Target, the SANTA domain of Caenorhabditis elegans kinetochore null protein 2: IRLNLWSMKFNATSFKLEGFVRNEEGTMMQKVCSEFICRRFTSTLLFDVSGRFFDLVGQIDREYQQKMGMPSRIIDEFSNGIPENWAD

Starting antibody Fv: VH: EVQLVQSGAEVKKPGSSVKVSCKASGGTSSNSFISWVRQAPGQGLEWMGAIRLSDGVANYAQKFQGRVTITADESTSTAYMELSSLRSEDTAVYYCARGLRLFSPLDYWGQGTLVTVSS VL: NFMLTQPHSVSESPGKTVTISCTRSSGSIGSSDVQWYQQRPGSAPTTVIYEDDKRPSGVPDRFSGSIDSSSNSASLTISGLKTEDEADYYCQSSDNDANEDVFGGGTKLTVL

Predicted starting complex, target first:
Amino acid sequence: IRLNLWSMKFNATSFKLEGFVRNEEGTMMQKVCSEFICRRFTSTLLFDVSGRFFDLVGQIDREYQQKMGMPSRIIDEFSNGIPENWAD
Amino acid sequence: EVQLVQSGAEVKKPGSSVKVSCKASGGTSSNSFISWVRQAPGQGLEWMGAIRLSDGVANYAQKFQGRVTITADESTSTAYMELSSLRSEDTAVYYCARGLRLFSPLDYWGQGTLVTVSS
Amino acid sequence: NFMLTQPHSVSESPGKTVTISCTRSSGSIGSSDVQWYQQRPGSAPTTVIYEDDKRPSGVPDRFSGSIDSSSNSASLTISGLKTEDEADYYCQSSDNDANEDVFGGGTKLTVL
């Protein structure tokens, strides 16, 4: 699943991804929400507990992520994907 | 501050079309969507569709697919909703509302446009 | 695909607490954020809760939102009721499968 305009929701131990998948014509978007992420293969390739792969396209949706309360310095660390030490 | 100003009330005959405008001022981000939400007299809110002003990407509620056309003019920061084949059941107040992206909270609402379809 | 069901009306006395429920008919309430809108007569809706439990600037802290996964519902709680709280309240969430926003049927709050 290729996620555009992606964002994250954290709990104590993990996070879920949210983002959008465009149709082939690029005329509409479908919102897609993951289950909890259980494996990180690369900064942009992730796997949720329901067995789905997510490929993060472009940068994090900064304005939306900031509205959700994430500090700008943390958003900067996730800007291009999920860092290896994300749990820290 | 973002403001949404809608076109004035309209009275229409059954079978005709109506086009309501919604002008955004105060600046919007490139990912912002304008949603159209209607409310029949004494009834609840009903989502019709949404459009991104920057590039015209639009999503429609299935109920209105084929009757509603949502368009945008980026140069004037204006969204339009056109509803065709009007029936008396289409009498409602039509709101536009802004979200930071599709399916985000609707944080700014227009004043509403009353459309009356008289038989 | 899913519906959001709210009580048609609720009433309570000034100074008391009221809770308005919003029950999702299918799929998990936690699958999408829940917003709550207040609409006074003759006015456009305004946001009182977004993203389940967050308040916009200017909304009093006596407004709170919560999610109950066991009953598959969201709740809007208003404590210290004031006569100015008399309004219609709508919950809203997105249906990702149908690619639509969904509103609850609305709840008329009367403050007696």

The site spanned strand residues including Lys9, Glu18, Phe20 and Arg22, the stretch from Thr27 to Lys31, and a helix bearing Glu63, Tyr64, Lys67 and Met68. Numbering is sequential along each chain. Antibody residues are marked heavy or light, and all others belong to the target. Every structure and outcome here was computed, not measured.

## Mutant 1

Heavy A58T was combined with light S32E and N96S. Heavy Ala58 had shared a backbone hydrogen bond with Thr27, light Asn96 had contacted Gln30 and Lys31, and light Ser32 had lacked a steady partner. In simulations of the complex, this mutant was predicted to bind about as favorably as the parent sequence, which was kept. Its pose was too uncertain to interpret.

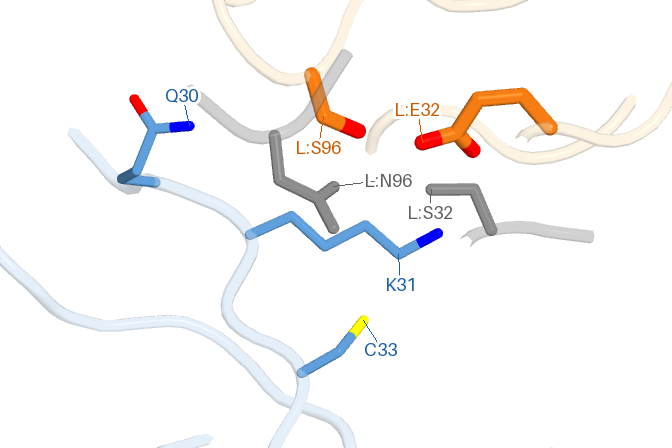
Light N96S and S32E near target Gln30, Lys31 and Cys33, with old side chains gray, new ones orange and target residues blue. Each close-up shows one of several predicted models, with close polar atoms joined by dashes; a bond that most other predictions lack is treated as absent in the text.

## Mutant 2

Heavy L53P accompanied light S94Y, D97E and D101M. Of the original residues, only light Asp97 had reached the target, grazing Gln30. The model expected binding to hold, and the parent sequence stayed. Light Tyr94 lay against Lys31 while light Asn96 gave up that packing and gained a hydrogen bond to Gln30, possibly an even trade.

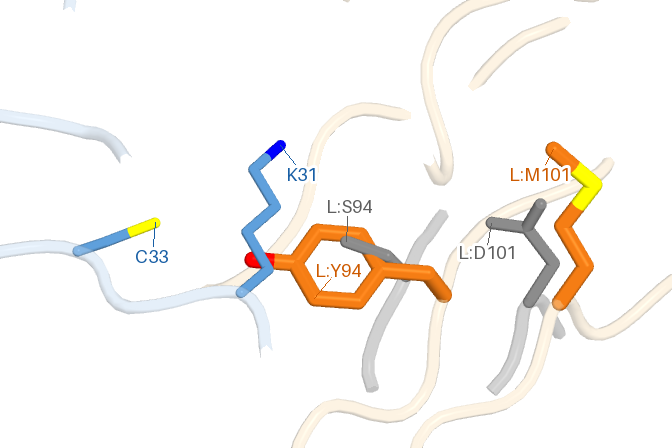
Light S94Y and D101M near target Lys31 and Cys33.

## Mutant 3

Light G30E and S94Y replaced two residues without steady target contacts. Predicted binding was weaker than in the parent sequence, and the pair was dropped. No reliable pose emerged. Because light S94Y had been tolerated in mutant 2, light G30E was the likelier cause.

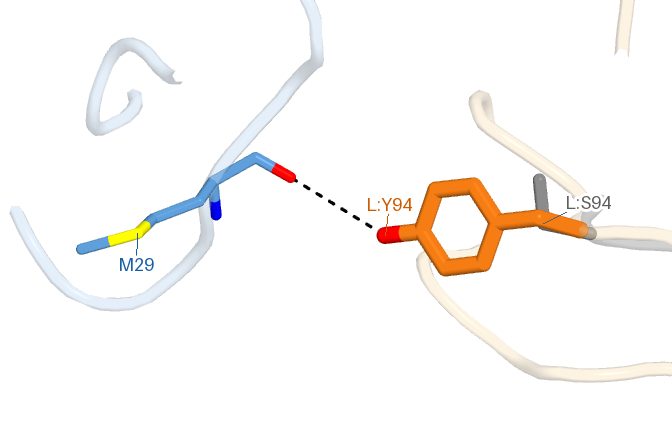
Light S94Y near target Met29, with the old binder laid onto the new pose.

## Mutant 4

Heavy V57A and L102P altered two hydrophobic contacts: the valine had rested on Met28 and Met29, and the leucine on Phe20. This mutant was predicted to bind less favorably than the parent sequence and was discarded. Its placement was uncertain, but alanine probably covered less of the methionines, and proline may have distorted heavy CDR3.

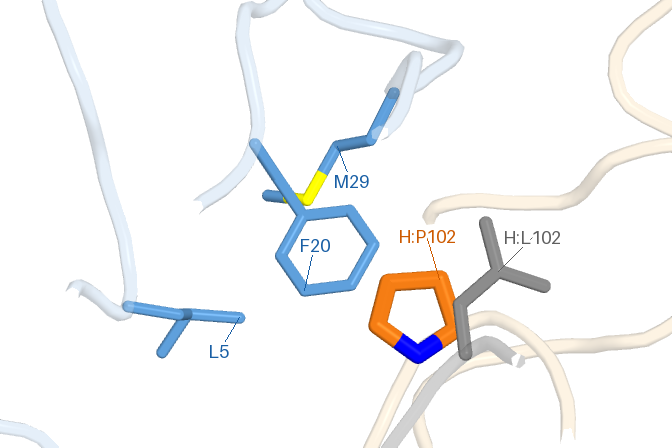
Heavy L102P near target Leu5, Phe20 and Met29.

## Mutant 5

Heavy P105A and D107F were joined by light D97E. Heavy Asp107 had formed a salt bridge with Lys67, light Asp97 had brushed Gln30, and heavy Pro105 had made no lasting contact. The model expected little change in binding, so the parent sequence remained. Heavy Phe107 packed against Lys67, and contacts shifted around Asp61, Glu63 and Met29. Packing along the lysine's hydrocarbon stem may have offset the lost charge pair.

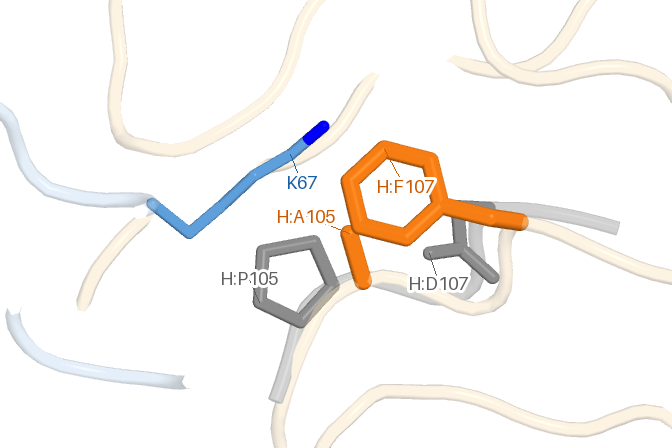
Heavy D107F and P105A near target Lys67.

## Mutant 6

Heavy N31M and N59W came with light Y50E and K54L. Heavy Asn31 had touched Leu5, and heavy Asn59 had hydrogen-bonded to the Met29 backbone. Light Tyr50 had lain against Lys67, and light Lys54 had grazed Met68. Computed binding was weaker than in the parent sequence, which was retained. The pose was unresolved, although replacing three established contacts at once was a plausible cause.

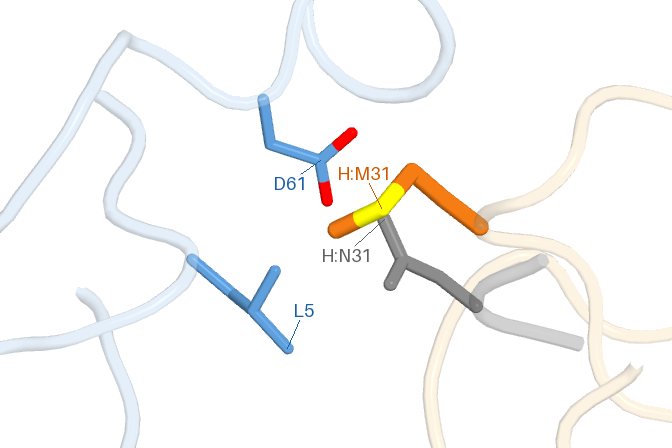
Heavy N31M near target Leu5 and Asp61.

## Mutant 7

Heavy F33W and L102P were combined with light D52N. Heavy Phe33 had skimmed Met29, heavy Leu102 had met Phe20, and light Asp52 had lacked a steady partner. In simulations, the mutant was predicted to bind less favorably than the parent sequence, and it was set aside. No dependable pose was found. Heavy L102P had now featured in two setbacks, which implicated it without isolating it.

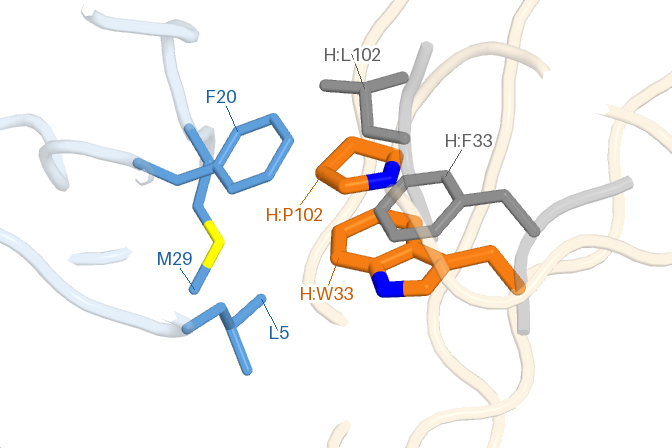
Heavy L102P and F33W near target Leu5, Phe20 and Met29.

## Mutant 8

Heavy R52Q accompanied light S32E, K54F and S94Y. Heavy Arg52 had sat near the similarly charged Arg22, light Lys54 had just reached Met68, and neither serine had held a contact. The model expected binding to rise, and this mutant became the parent sequence.

Heavy Gln52 hydrogen-bonded to Arg22, and light Glu32 formed a salt bridge with Lys31. Light Phe54 covered Lys67 and Met68, while light Tyr94 hydrogen-bonded to the Met29 backbone. Elsewhere, heavy Arg98 paired with Glu63, but heavy Ser29, Asn31 and Val57 each lost a contact. Relieved repulsion and added packing probably both helped, though no single mutation could be credited.

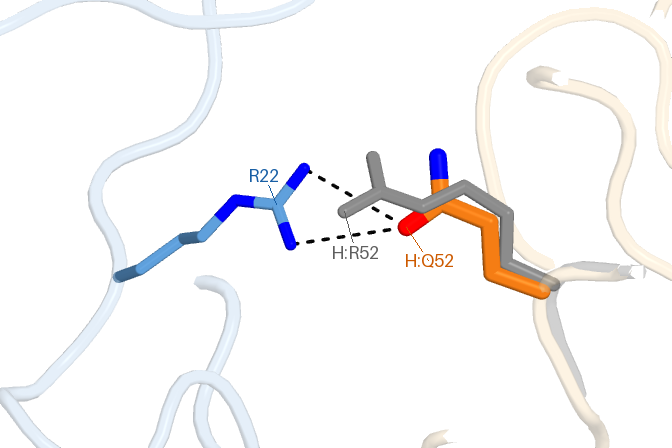
Heavy R52Q near target Arg22, with the old binder laid onto the new pose.

## Mutant 9

Heavy L100D and R101L changed neighbouring CDR3 residues. The leucine had packed against Glu63, Tyr64 and Lys67. The arginine, although near Lys31, had paired with Glu18 and lain along Phe20 and Tyr64. Predicted binding was far weaker than in the parent sequence, and both mutations were rejected. No trustworthy pose remained. The pair presumably removed the Glu18 salt bridge while placing a negative charge beside Glu63.

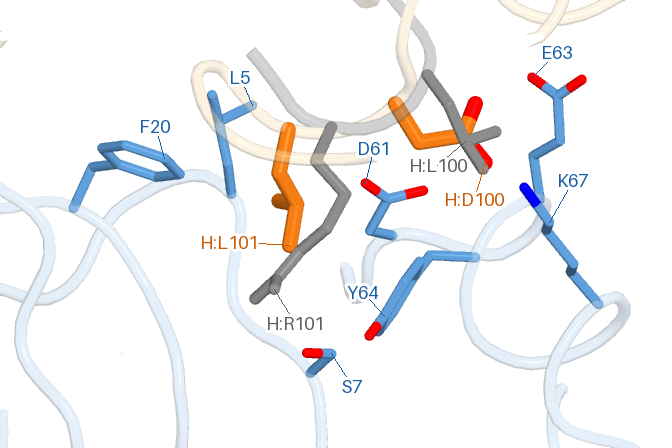
Heavy R101L and L100D near target residues including Phe20, Glu63, Tyr64 and Lys67.

## Mutant 10

Heavy L53P and A58T replaced CDR2 residues that had no steady contacts in the current parent sequence. The mutant was predicted to bind more favorably, and both mutations were carried forward. Heavy Thr58 restored the backbone hydrogen bond with Thr27, and heavy Ser29, Asn31 and Val57 regained Glu63, Leu5 and Met28, respectively. Heavy Pro53 made no steady contact, so a change in loop shape seemed plausible. Each mutation had appeared earlier in a neutral mutant, suggesting that context mattered.

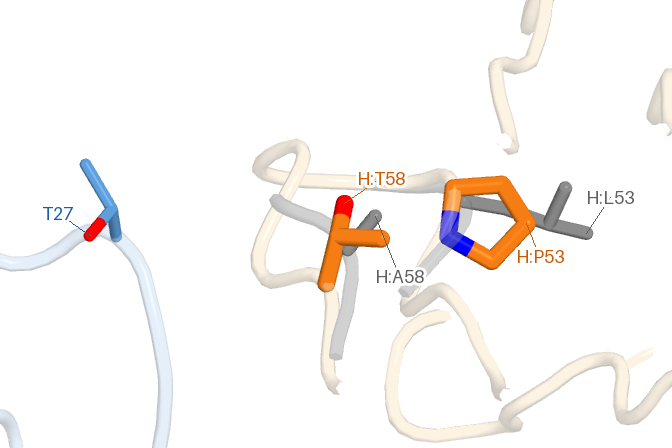
Heavy A58T and L53P near target Thr27, with the old binder laid onto the new pose.

## Mutant 11

Heavy S54T and P105A came with light N96S and D101M. Only light Asn96 had engaged the target, through hydrogen bonds to Gln30 and the Lys31 backbone. The model expected binding to hold, and the parent sequence was unchanged. Light Ser96 kept only the Gln30 bond. Heavy Phe103 gained packing against Phe20 and Lys31, perhaps balancing contacts lost by heavy Leu100 and Arg101.

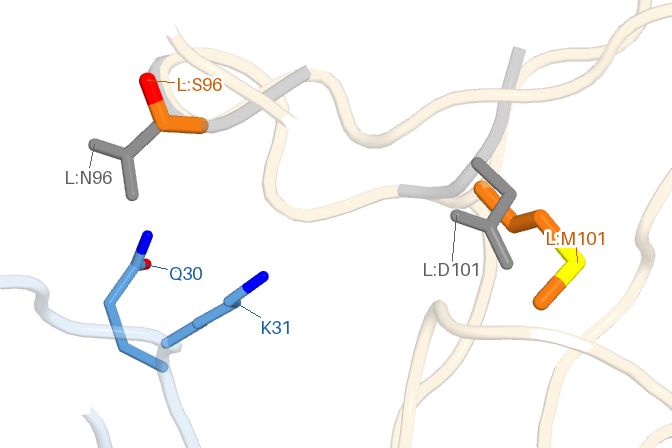
Light N96S and D101M near target Gln30 and Lys31.

## Mutant 12

Light G30E and D97S changed two residues lacking stable target contacts. Modelled binding was slightly weaker than in the parent sequence, which was kept. Neither new residue engaged the target, and heavy Phe103 gained packing against Phe20, so the contacts did not explain the decline.

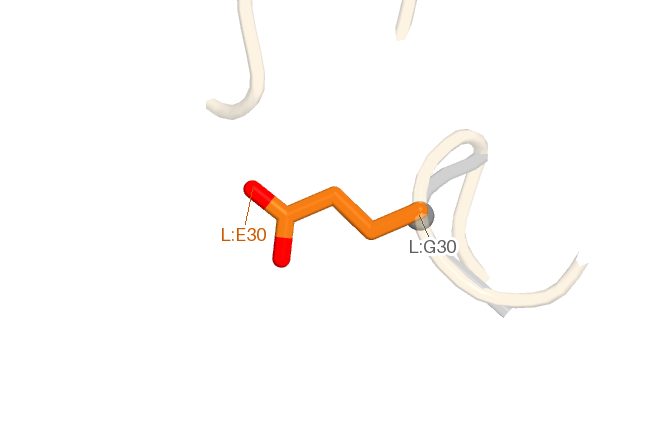
Light G30E, with no target residue close enough to be drawn.

## Mutant 13

Heavy N31R and D107W were combined with light N99L. Heavy Asn31 had rested on Leu5, and heavy Asp107 had paired with Lys67. Light Asn99 had hydrogen-bonded to the Met29 backbone and touched Gln30. In simulations, the mutant was predicted to bind far less favorably than the parent sequence, and it was discarded. Its pose could not be established. Leucine's side chain cannot hydrogen-bond, and the other two substitutions may have crowded the interface. Salt bridge loss alone seemed insufficient, since mutant 5 had tolerated it.

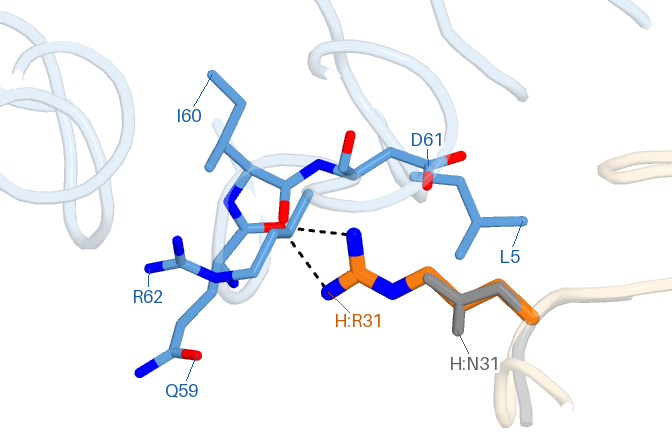
Heavy N31R near target Leu5 and Gln59 to Arg62.

## Mutant 14

Heavy S104G and P105A accompanied light D97S, all at positions without steady target contacts. The model expected binding to rise, and the mutant became the parent sequence. The new residues also lacked steady contacts. Heavy Phe33 gained packing against Met29, while light Tyr50 lost a hydrogen bond to the Lys67 backbone. These shifts did not clearly explain the gain, although a more flexible heavy CDR3 may have settled more easily.

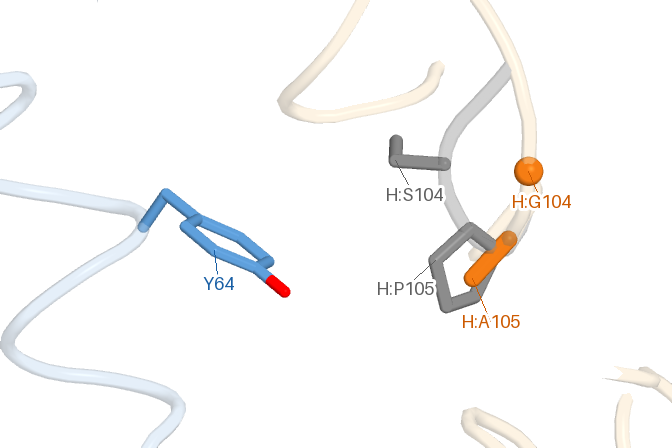
Heavy P105A and S104G near target Tyr64.

## The resulting design

Mutant 14 was the best design overall, with predicted binding far better than at the start. It carried heavy R52Q, L53P, A58T, S104G and P105A, and light S32E, K54F, S94Y and D97S.

Final sequence: VH: EVQLVQSGAEVKKPGSSVKVSCKASGGTSSNSFISWVRQAPGQGLEWMGAIQPSDGVTNYAQKFQGRVTITADESTSTAYMELSSLRSEDTAVYYCARGLRLFGALDYWGQGTLVTVSS VL: NFMLTQPHSVSESPGKTVTISCTRSSGSIGSEDVQWYQQRPGSAPTTVIYEDDFRPSGVPDRFSGSIDSSSNSASLTISGLKTEDEADYYCQSYDNSANEDVFGGGTKLTVL

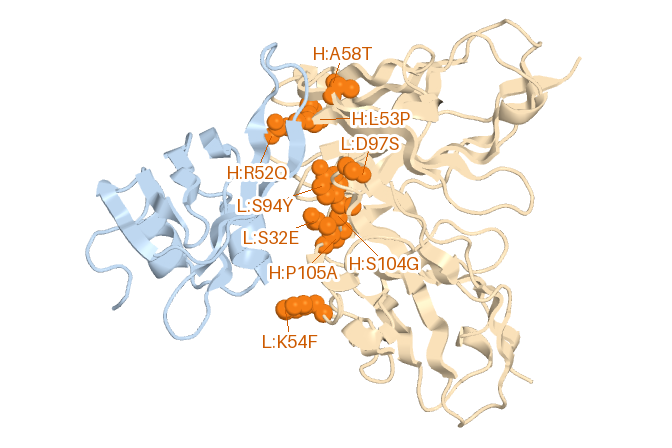
The final complex, with the target pale blue, the binder pale orange and side chains that differ from the start as orange spheres.

The predictions favored acidic partners for the target's basic residues: light Glu32 for Lys31, light Asp33 and Glu51 for Lys9, heavy Asp55 for Arg22, and heavy Asp107 for Lys67. Neutral glutamine suited heavy position 52, whereas heavy position 101 kept an arginine to reach Glu18, Phe20 and Tyr64.

They also favored hydrophobic or aromatic side chains at heavy 33, 57 and 102 over Leu5, Phe20, Met28 and Met29, and at heavy 100 and light 50 and 54 against the helix. Heavy Thr58 and Asn59, with light Tyr94, Asn96 and Asn99, supplied hydrogen bonds along the backbone from Thr27 to Lys31.

The predictions disfavored combinations containing heavy L102P or light G30E, and especially heavy L100D with R101L, or heavy N31R and D107W with light N99L. Because every mutant carried several mutations, these preferences for individual positions remained inferences.